Side-chain changes in a nanobody directed at CueR

The starting design is a nanobody (VHH) that sits against helices and an adjoining loop of CueR, an HTH-type transcriptional regulator from an unclassified Limnohabitans. All structures and outcomes described here come from computational prediction, and none has been measured in a binding experiment.

Target sequence: MRISELSAKTQVSVHRLRRYEAAGLIVSQRLPNGYRDYDEKTVRLVVFIAMSREMGFSLPFIAEYVPKFQSGQLTPQDMIEAIQQRVADIDQVIAEHQALRKKLIDHIGWFKNKQRKSK

Starting nanobody sequence: QVQLVESGGGVVQPGRSLRLSCAASGFTFSLVIMGWYRQAPGKQRELVARIRGATGTTRYADSVKGRFTISRDNSKNTMYLQMNSLKPEDTAVYYCARRNSSENGPNYWGQGTQVTVSS

Folding the sequences together gives this model.
């Protein structure tokens, strides 16, 4: 199928599909007329990549799971581990933003104290 | 705050062993993928070994397979690298790193520990 048909079947933009191919996650065959052809198995793979992207996984992180996905050897436990890592990374970002928020509130107090002292 | 502190580096003769440790704090250690990286003078930093949090599944660079063993003790928030049959080409600064699921590679690094293999 052409890239436009792959896009329609997967609801993934052509731009994103080209990024997946550039990252080596999906492959095409070059036809004699120069067009790229994608097989039907690529539909399931693109959906897997897109769903993983929606969960916030990077393309390099997803790439490590692609061989197991294509071979049918990707287990629920593999996905639980990946999601647990993703949750732990989100928790770290939350903690860092909470610390920054506190620091900013303290800075407001410092500047308010400066205004009071200059009155 | 994420902290990763390496120890156990040193100068050893070829064929000898060293054990590196990485003490981790500031995150849920048991949920994240941890890794050892190394950087030799004038070279780019490269993956040596990686270990998953929940299953403890490991991955090694081809150059160290059969000689190096990565492990973790989740009760002590500590990762280890047992380096056996050391070679001069293993000479590098070794880094503890936390893998990030939304980035291209690790986003938290230790300060590094020097390993020198020379006669």
């Amino acid at each position: 199928m052409r890239i436009s048909e792959l896009s329609a079947k997967t609801q993934v933009s052509v731009h994103r599909l080209r990024r997946y191919e550039a990252a080596g996650l999906i492959v095409s065959q070059r036809l004699p007329n120069g067009y790229r052809d994608y097989d039907e198995k690529t539909v399931r793979l693109v959906v897997f990549i897109a769903m993983s992207r929606e969960m916030g996984f990077s393309l390099p992180f997803i790439a490590e799971y692609v061989p197991k996905f294509q071979s049918g050897q990707l287990t629920p436990q593999d996905m639980i581990e990946a999601i647990q890592q993703r949750v732990a990374d989100i928790d770290q970002v939350i903690a860092e933003h909470q610390a920054l928020r506190k620091k900013l509130i303290d800075h407001i107090g410092w500047f308010k104290n400066k205004q009071r002292k200059s009155k | 705050q994420v902290q990763l502190v390496e120890s156990g580096g040193g100068v050893v003769q070829p064929g000898r062993s060293l054990r590196l440790s990485c003490a981790a704090s500031g995150f849920t250690f048991s949920l994240v993928i941890m890794g050892w990286y190394r950087q030799a003078p004038g070279k780019q930093r490269e993956l040596v070994a990686r270990i998953r949090g929940a299953t403890g599944t490991t991955r090694y660079a081809d150059s160290v397979k059969g000689r190096f063993t990565i492990s973790r003790d989740n009760s002590k928030n500590t990762m280890y690298l047992q380096m056996n049959s050391l070679k001069p080409e293993d000479t590098a600064v070794y880094y503890c790193a936390r893998r990030n699921s939304s980035e291209n590679g690790p986003n938290y690094w230790g300060q590094g520990t020097q390993v020198t293999v020379s006669s």

Residues are numbered sequentially along each chain, without an antibody numbering scheme. All three binding loops, or CDRs, meet the target. In CDR1, Leu31 lies against target Gln84 and Ala88, Val32 against target Gln85, and Ile33 against target Phe61. In CDR2, Arg50 forms a salt bridge with target Glu64, while Arg52, Ala54 and Thr55 gather around target Glu81. In CDR3, Arg98 and Arg99 pair with target Asp89 and Glu64, respectively, and Ser101, Glu103 and Asn104 follow the target segment from Phe57 to Phe61. Binder Tyr108 and the framework residue Val2 both rest on target Gln92. Each trial is compared with the baseline, meaning the best design so far.

Trial 1. Arg52Lys, in CDR2, is expected to leave affinity about the same. The arginine lies against target Tyr65 and Glu81 and hydrogen-bonds to the tyrosine. Lysine gives up Tyr65 but forms a salt bridge with Glu81, so the loss and the gain may roughly cancel. The starting design remains the baseline.

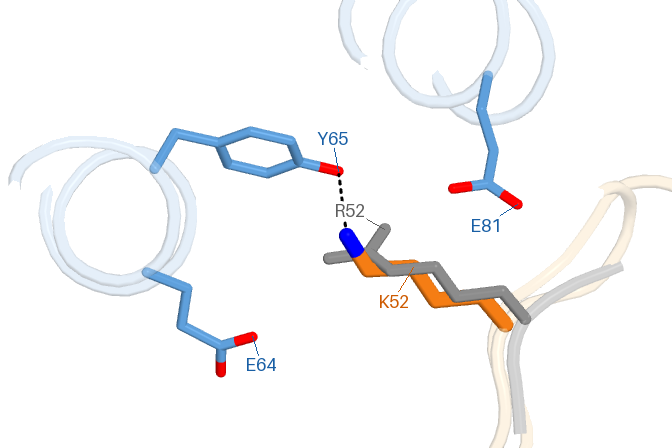
Binder Arg52Lys with target Glu64, Tyr65 and Glu81, showing the old side chain in gray, the new one in orange and the target residues in blue. Each close-up shows one of several predicted models, with close polar atoms joined by dashes; the description keeps to bonds found in a majority of the models.

Trial 2. Arg59Tyr, also in CDR2, makes no appreciable difference to predicted affinity. The arginine only grazes target Glu64, and the tyrosine finds no lasting contact. In this baseline there seems to be little for the position to lose, and the change is not kept.

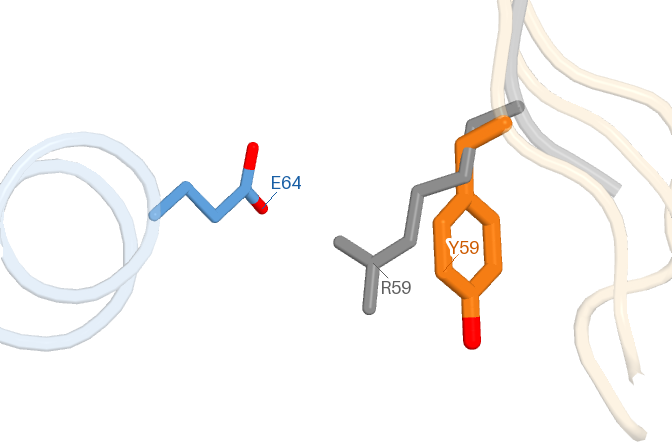
Binder Arg59Tyr with target Glu64.

Trial 3. Gly53Pro is expected to enhance affinity. Glycine at this CDR2 position has no consistent contact with the target, whereas the proline ring rests against target Glu81. Binder Ile33 also gains packing against target Gln85. Proline both adds surface and restricts the backbone, and either effect could help to seat the loop. This variant becomes the baseline.

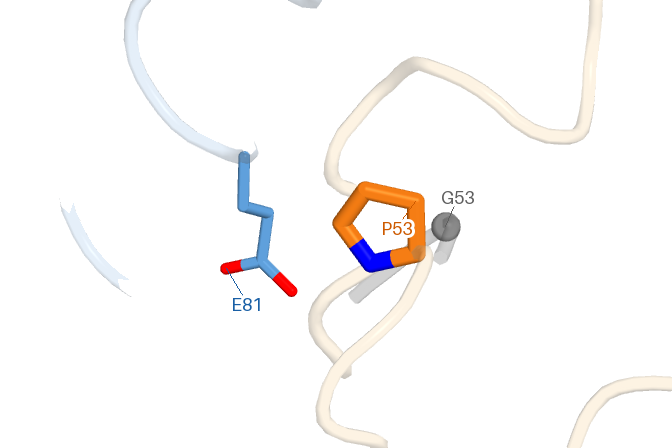
Binder Gly53Pro with target Glu81.

Trial 4. Leu31Ser/Ser101Lys/Tyr108Glu, spanning CDR1 and CDR3, is expected to reduce affinity sharply. The variant cannot be placed reliably on the target, so only the old contacts can be read. Leu31 covers target Gln84 and Ala88, and Tyr108 lies on target Gln92 while hydrogen-bonding to Glu96. Ser101 fits among target Phe57, Phe61 and Arg86 and hydrogen-bonds to Ser58 and Asp89. Lysine may be too long for that niche, serine at 31 offers less nonpolar surface, and glutamate at 108 could repel target Glu96. The loss cannot be assigned to any one change, and all three are dropped.

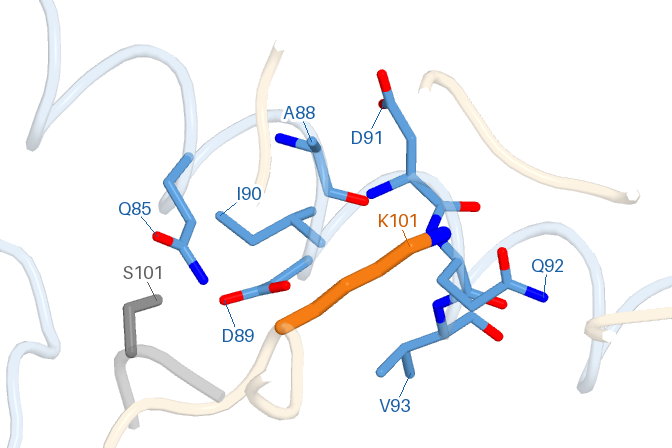
Binder Ser101Lys, overlaid on the baseline pose, with target residues including Gln85, Ala88, Asp89 and Gln92.

Trial 5. Val32Gln, in CDR1, is expected to hurt a great deal. Valine sits against target Gln85, and glutamine replaces that packing with a hydrogen bond to the same residue. This exchange alone does not explain so large a loss. A compact nonpolar group may simply fit better than a flexible amide, which must shed water to make its bond. Val32 stays.

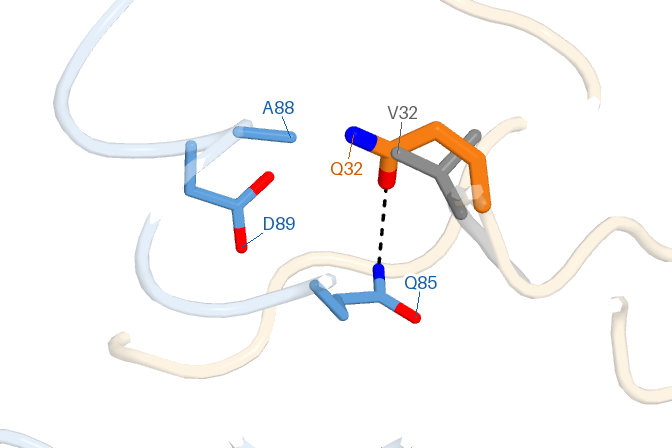
Binder Val32Gln with target Gln85, Ala88 and Asp89.

Trial 6. With Thr55Ser in CDR2, predicted affinity is essentially unchanged. Serine preserves the backbone and side-chain hydrogen bonds to target Glu81 and loses only the packing against it. The threonine methyl group therefore appears to contribute little, and the baseline stands.

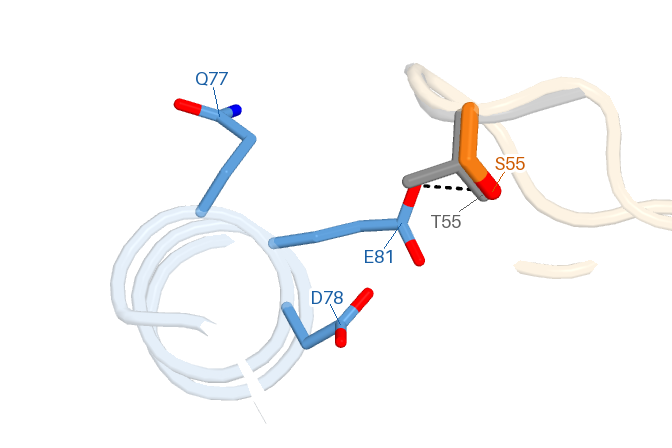
Binder Thr55Ser with target Gln77, Asp78 and Glu81.

Trial 7. Ala54Ile is expected neither to help nor to hurt. At this CDR2 position, both residues touch target Glu81 and hydrogen-bond to it through their backbone. The larger side chain finds no new partner, which probably explains why its extra bulk earns nothing. Alanine is retained.

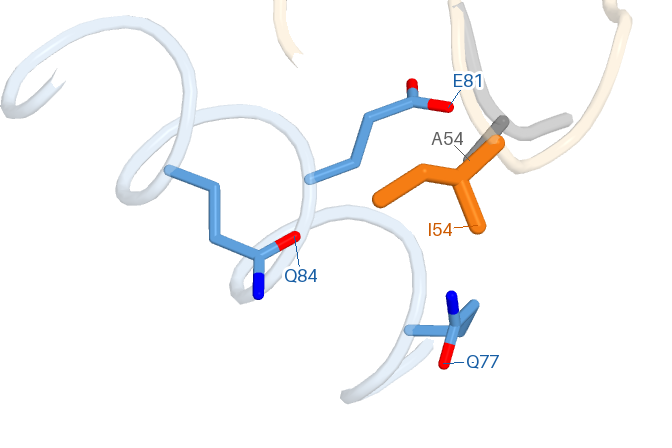
Binder Ala54Ile with target Gln77, Glu81 and Gln84.

Trial 8. Ser102Asp, in CDR3, is expected to reduce affinity greatly. The serine makes only glancing contact with target Gly56, Ser58 and Arg86, and the variant yields no dependable model of the complex. One possibility is that this part of the loop has little room for a larger group, particularly one whose charge must stay solvated. The change is discarded.

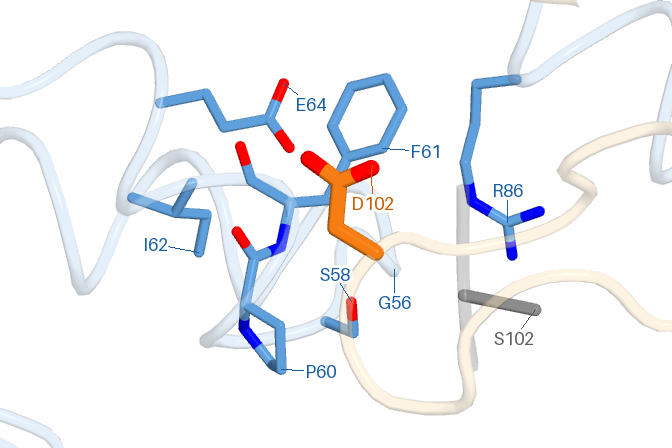
Binder Ser102Asp, overlaid on the baseline pose, with target residues including Gly56, Ser58 and Arg86.

Trial 9. Ile33Met/Thr55Gly/Thr57Asp, across CDR1 and CDR2, is expected to help. Isoleucine contacts target Phe61 and Gln85, while the longer methionine extends across Phe61, Glu64 and Tyr65 and keeps the backbone hydrogen bond to Gln85. Gly55 gives up the threonine's contacts with target Glu81. Asp57 just reaches target Lys68, where threonine had no regular partner. Nearby, binder Arg52 trades its bonds to target Glu64 and Tyr65 for a salt bridge with Asp78, binder Arg50 gains packing against target Glu64, and binder Ala54 loses its backbone bond to target Glu81. This trial alone cannot apportion the credit, and all three changes enter the baseline.

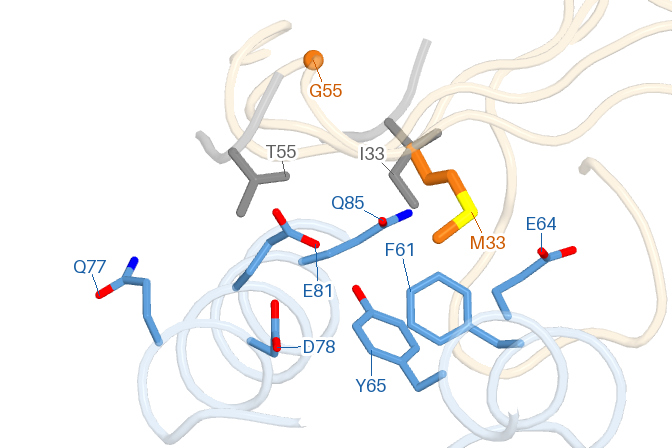
Binder Ile33Met and Thr55Gly with target residues including Phe61, Glu64, Tyr65, Glu81 and Gln85.

Trial 10. Met33Ile, which reverses one of those changes, is expected to reduce affinity. Isoleucine holds on to target Phe61 and the backbone bond to Gln85 but does not reach Glu64 or Tyr65. Binder Arg99 also loses packing against target Glu64. Because Gly55 and Asp57 are held constant, this comparison isolates a benefit of methionine, whose flexible, unbranched chain probably follows the aromatic surface more closely. Met33 is kept.

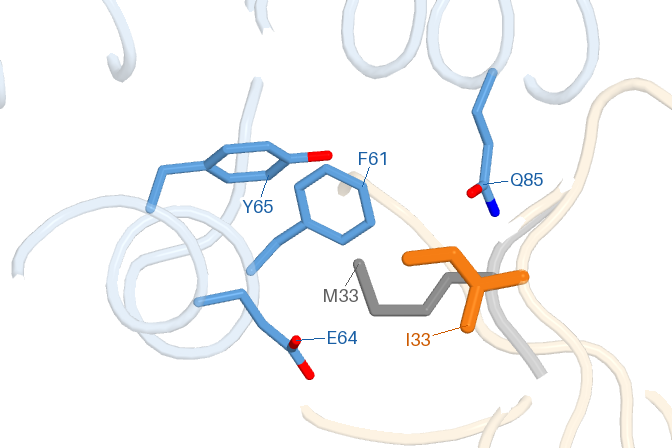
Binder Met33Ile with target Phe61, Glu64, Tyr65 and Gln85.

Trial 11. Gly26Ser/Pro53Tyr/Arg98His, one change in each CDR, is expected to hurt severely. Ser26 loses the glycine's faint contact with target Gln92. Tyr53 still meets target Glu81 and adds packing and a hydrogen bond with Gln85. Arg98 has a salt bridge to target Asp89 and both packs against and hydrogen-bonds to Gln92, whereas the shorter, mostly neutral histidine merely brushes Gln85 and Asp89. Losing that charge pair is a plausible cause, but binder Met33 and Arg52 also shed contacts, and the three changes are not separated. None is carried forward.

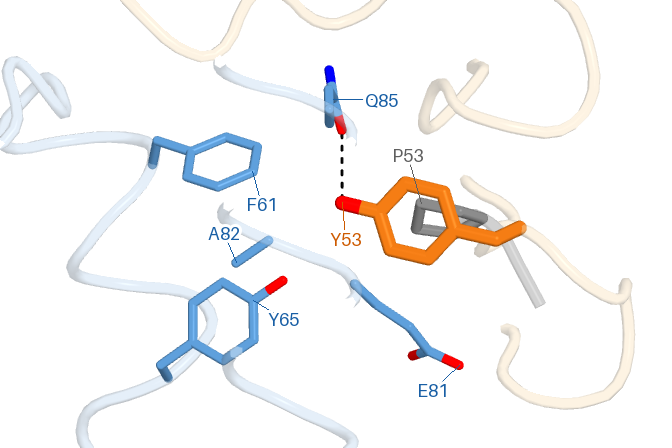
Binder Pro53Tyr with target Phe61, Tyr65, Glu81, Ala82 and Gln85.

Trial 12. For Ser102Leu, the expectation is a large reduction in affinity. Leucine presses against target Arg86 and Asp89, where serine only skims the surface. Elsewhere, however, packing is lost between binder Met33 and target Tyr65 and between binder Arg99 and target Glu64. The added bulk may shift the nanobody on its site, so that a local gain costs a better fit overall. The baseline keeps serine.

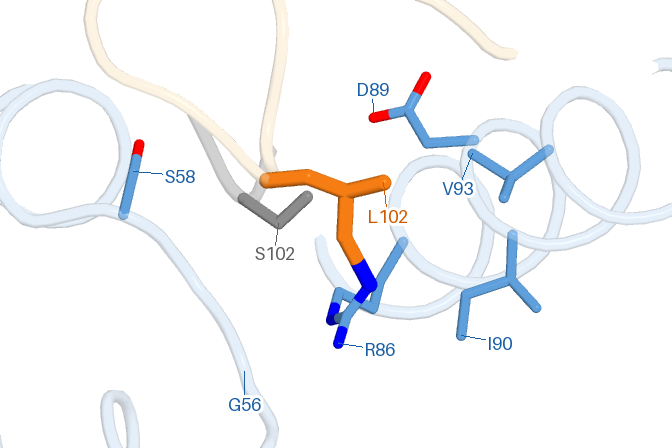
Binder Ser102Leu with target residues including Gly56, Ser58, Arg86 and Asp89.

Trial 13. Tyr108His, at the end of CDR3, is expected to have little effect on affinity. Histidine maintains the hydrogen bond to target Glu96 but loses the tyrosine's packing against Gln92. A smaller ring that can still donate a hydrogen bond seems sufficient here. With no advantage predicted, Tyr108 remains.

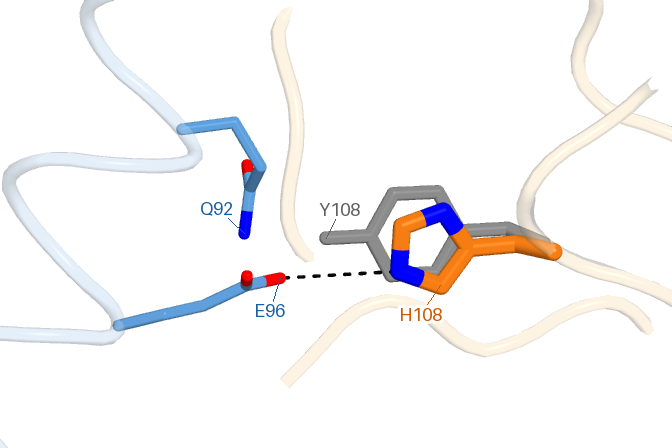
Binder Tyr108His with target Gln92 and Glu96.

Trial 14. Arg59Tyr, repeated on the current baseline, is expected to hurt. Arg59 now forms a salt bridge with target Glu64, which it scarcely reached in trial 2, and tyrosine again makes no stable contact. Binder Met33 and Arg99 also lose packing against target Tyr65 and Glu64, respectively. The same change probably costs more because the arginine has acquired a role in its altered surroundings. It is not adopted.

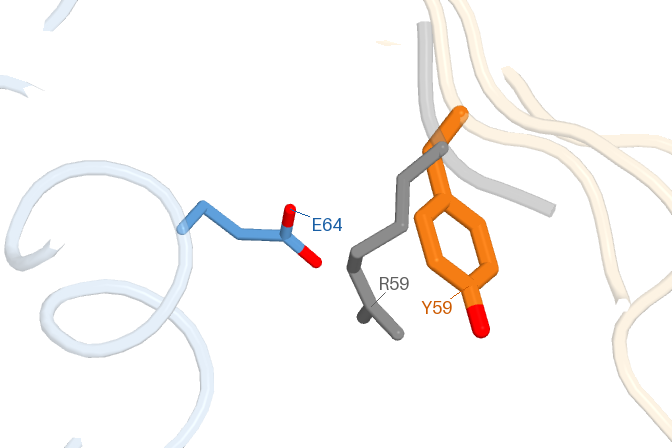
Binder Arg59Tyr with target Glu64.

Trial 15. Ser102Thr is expected to reduce affinity. Threonine makes firmer contact with target Arg86 than serine does, but binder Met33 and Arg99 lose the same packing as they do with leucine. The penalty is smaller than for leucine or aspartate, yet it follows from a single added methyl group, which supports the idea of a tight size limit. Serine again stays.

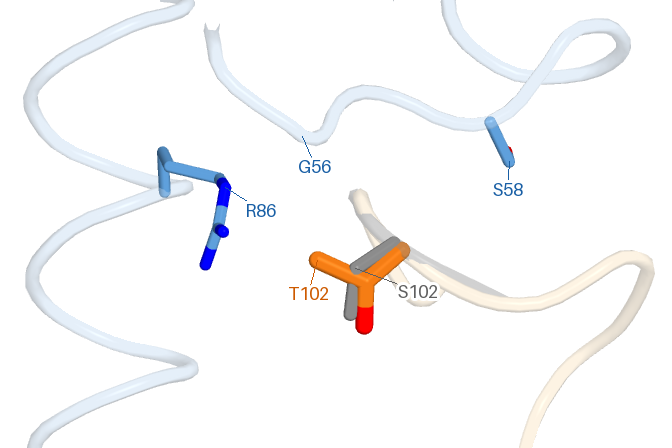
Binder Ser102Thr with target Gly56, Ser58 and Arg86.

Trial 16. Arg50Tyr/Arg99Phe/Glu103Pro, in CDR2 and CDR3, is expected to reduce affinity steeply. Both arginines form salt bridges with target Glu64. Tyr50 has no persistent contact, and Phe99 lies instead on target Pro60 and Phe61, keeping its backbone bond to Gln85. Pro103 nestles against target Gly56, Phe57 and Ser58 but loses the backbone hydrogen bond to Ser58, while binder Asn104 leaves target Pro60. The new nonpolar contacts apparently cannot repay the lost polar ones, although the share of each change is unknown. The baseline is unaltered.

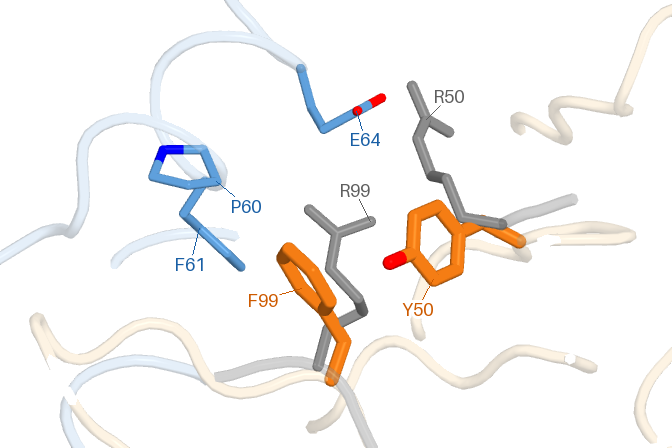
Binder Arg99Phe and Arg50Tyr with target Pro60, Phe61 and Glu64.

Trial 17. Arg52Lys, the change from trial 1 applied to the current baseline, is expected to enhance affinity. Here the arginine forms salt bridges with target Asp78 and Glu81 but also lies close to the positive charge of target Lys68. Lysine gives up those bridges, stays against Tyr65, and settles on Glu64 with a hydrogen bond to its backbone. Relief of charge repulsion and the new fit may together outweigh the lost pairs. The contrast with trial 1 suggests that the intervening changes have altered what suits this position. Lys52 is carried forward.

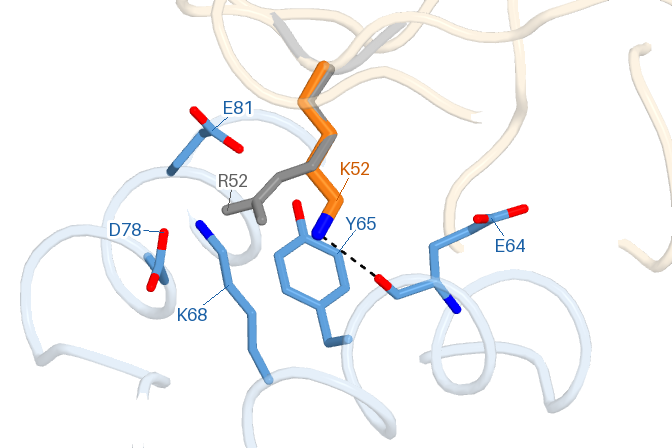
Binder Arg52Lys with target Glu64, Tyr65, Lys68, Asp78 and Glu81.

Trial 18. Ser101Asp, in CDR3, is expected to hurt badly. Aspartate still touches target Phe57 and Phe61, and it bonds to Ser58 through its side chain in place of the serine's backbone-to-backbone link. It keeps the backbone bond to target Asp89 but loses the side-chain bond to that residue and the packing against Arg86. Binder Met33 also comes away from target Phe61 and Tyr65. A likely explanation is that a small hydrogen-bond donor suits the site beside Asp89, whereas a larger carboxylate cannot donate and is repelled. Ser101 is retained.

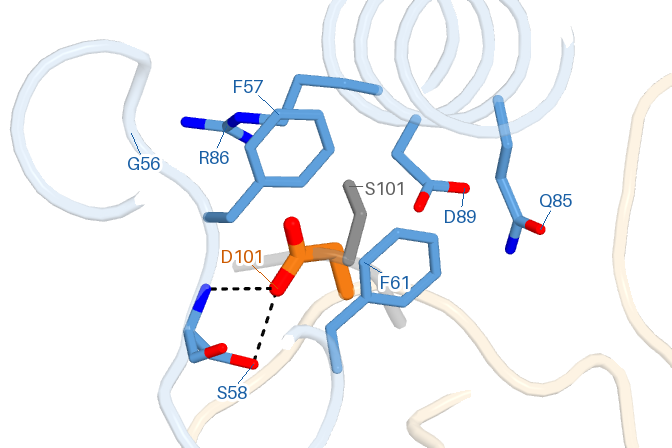
Binder Ser101Asp with target residues including Phe57, Ser58, Phe61, Arg86 and Asp89.

The best design of the series is the variant from trial 17. It differs from the start by Ile33Met/Arg52Lys/Gly53Pro/Thr55Gly/Thr57Asp and is predicted to bind far better, with a confidently modelled interface.

Final nanobody sequence: QVQLVESGGGVVQPGRSLRLSCAASGFTFSLVMMGWYRQAPGKQRELVARIKPAGGDTRYADSVKGRFTISRDNSKNTMYLQMNSLKPEDTAVYYCARRNSSENGPNYWGQGTQVTVSS

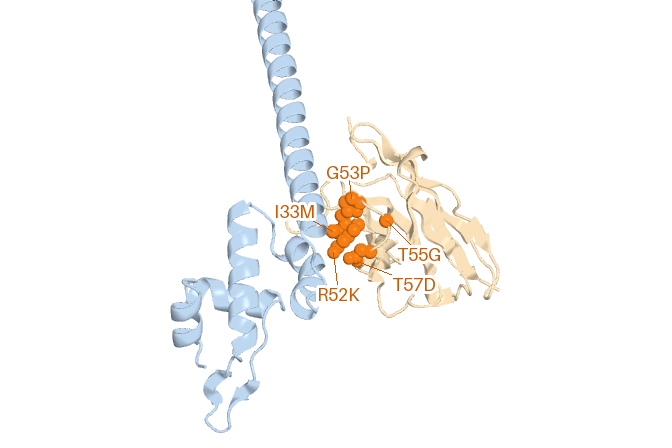
The whole final complex, with the target in pale blue, the binder in pale orange and the side chains that differ from the start as orange spheres.

Against this face of CueR, the predictions favor a binder that meets acidic residues with positive charge. Binder Arg50, Arg59 and Arg99 surround target Glu64, and binder Arg98 pairs with target Asp89, although only Arg59 is tested on its own. In the final CDR2, lysine is preferred to arginine at 52 and proline to glycine at 53. Binder Asp57 forms a salt bridge with target Lys68, but its separate contribution is unknown.

The predictions also favor close matching of side-chain size. On the binder, position 33 calls for a long, flexible nonpolar chain across target Phe61 and Tyr65, and position 32 for a compact one against target Gln85. Serine is favored at 101, where it hydrogen-bonds to target Ser58 and Asp89, and at 102, where every larger residue tried is expected to hurt. Binder positions 54, 55 and 108 appear more tolerant. The changes to avoid are added bulk or charge at 101 and 102, a longer polar side chain at 32, and replacement of the salt-bridging arginines with aromatic residues, even when the substitute makes new contacts of its own.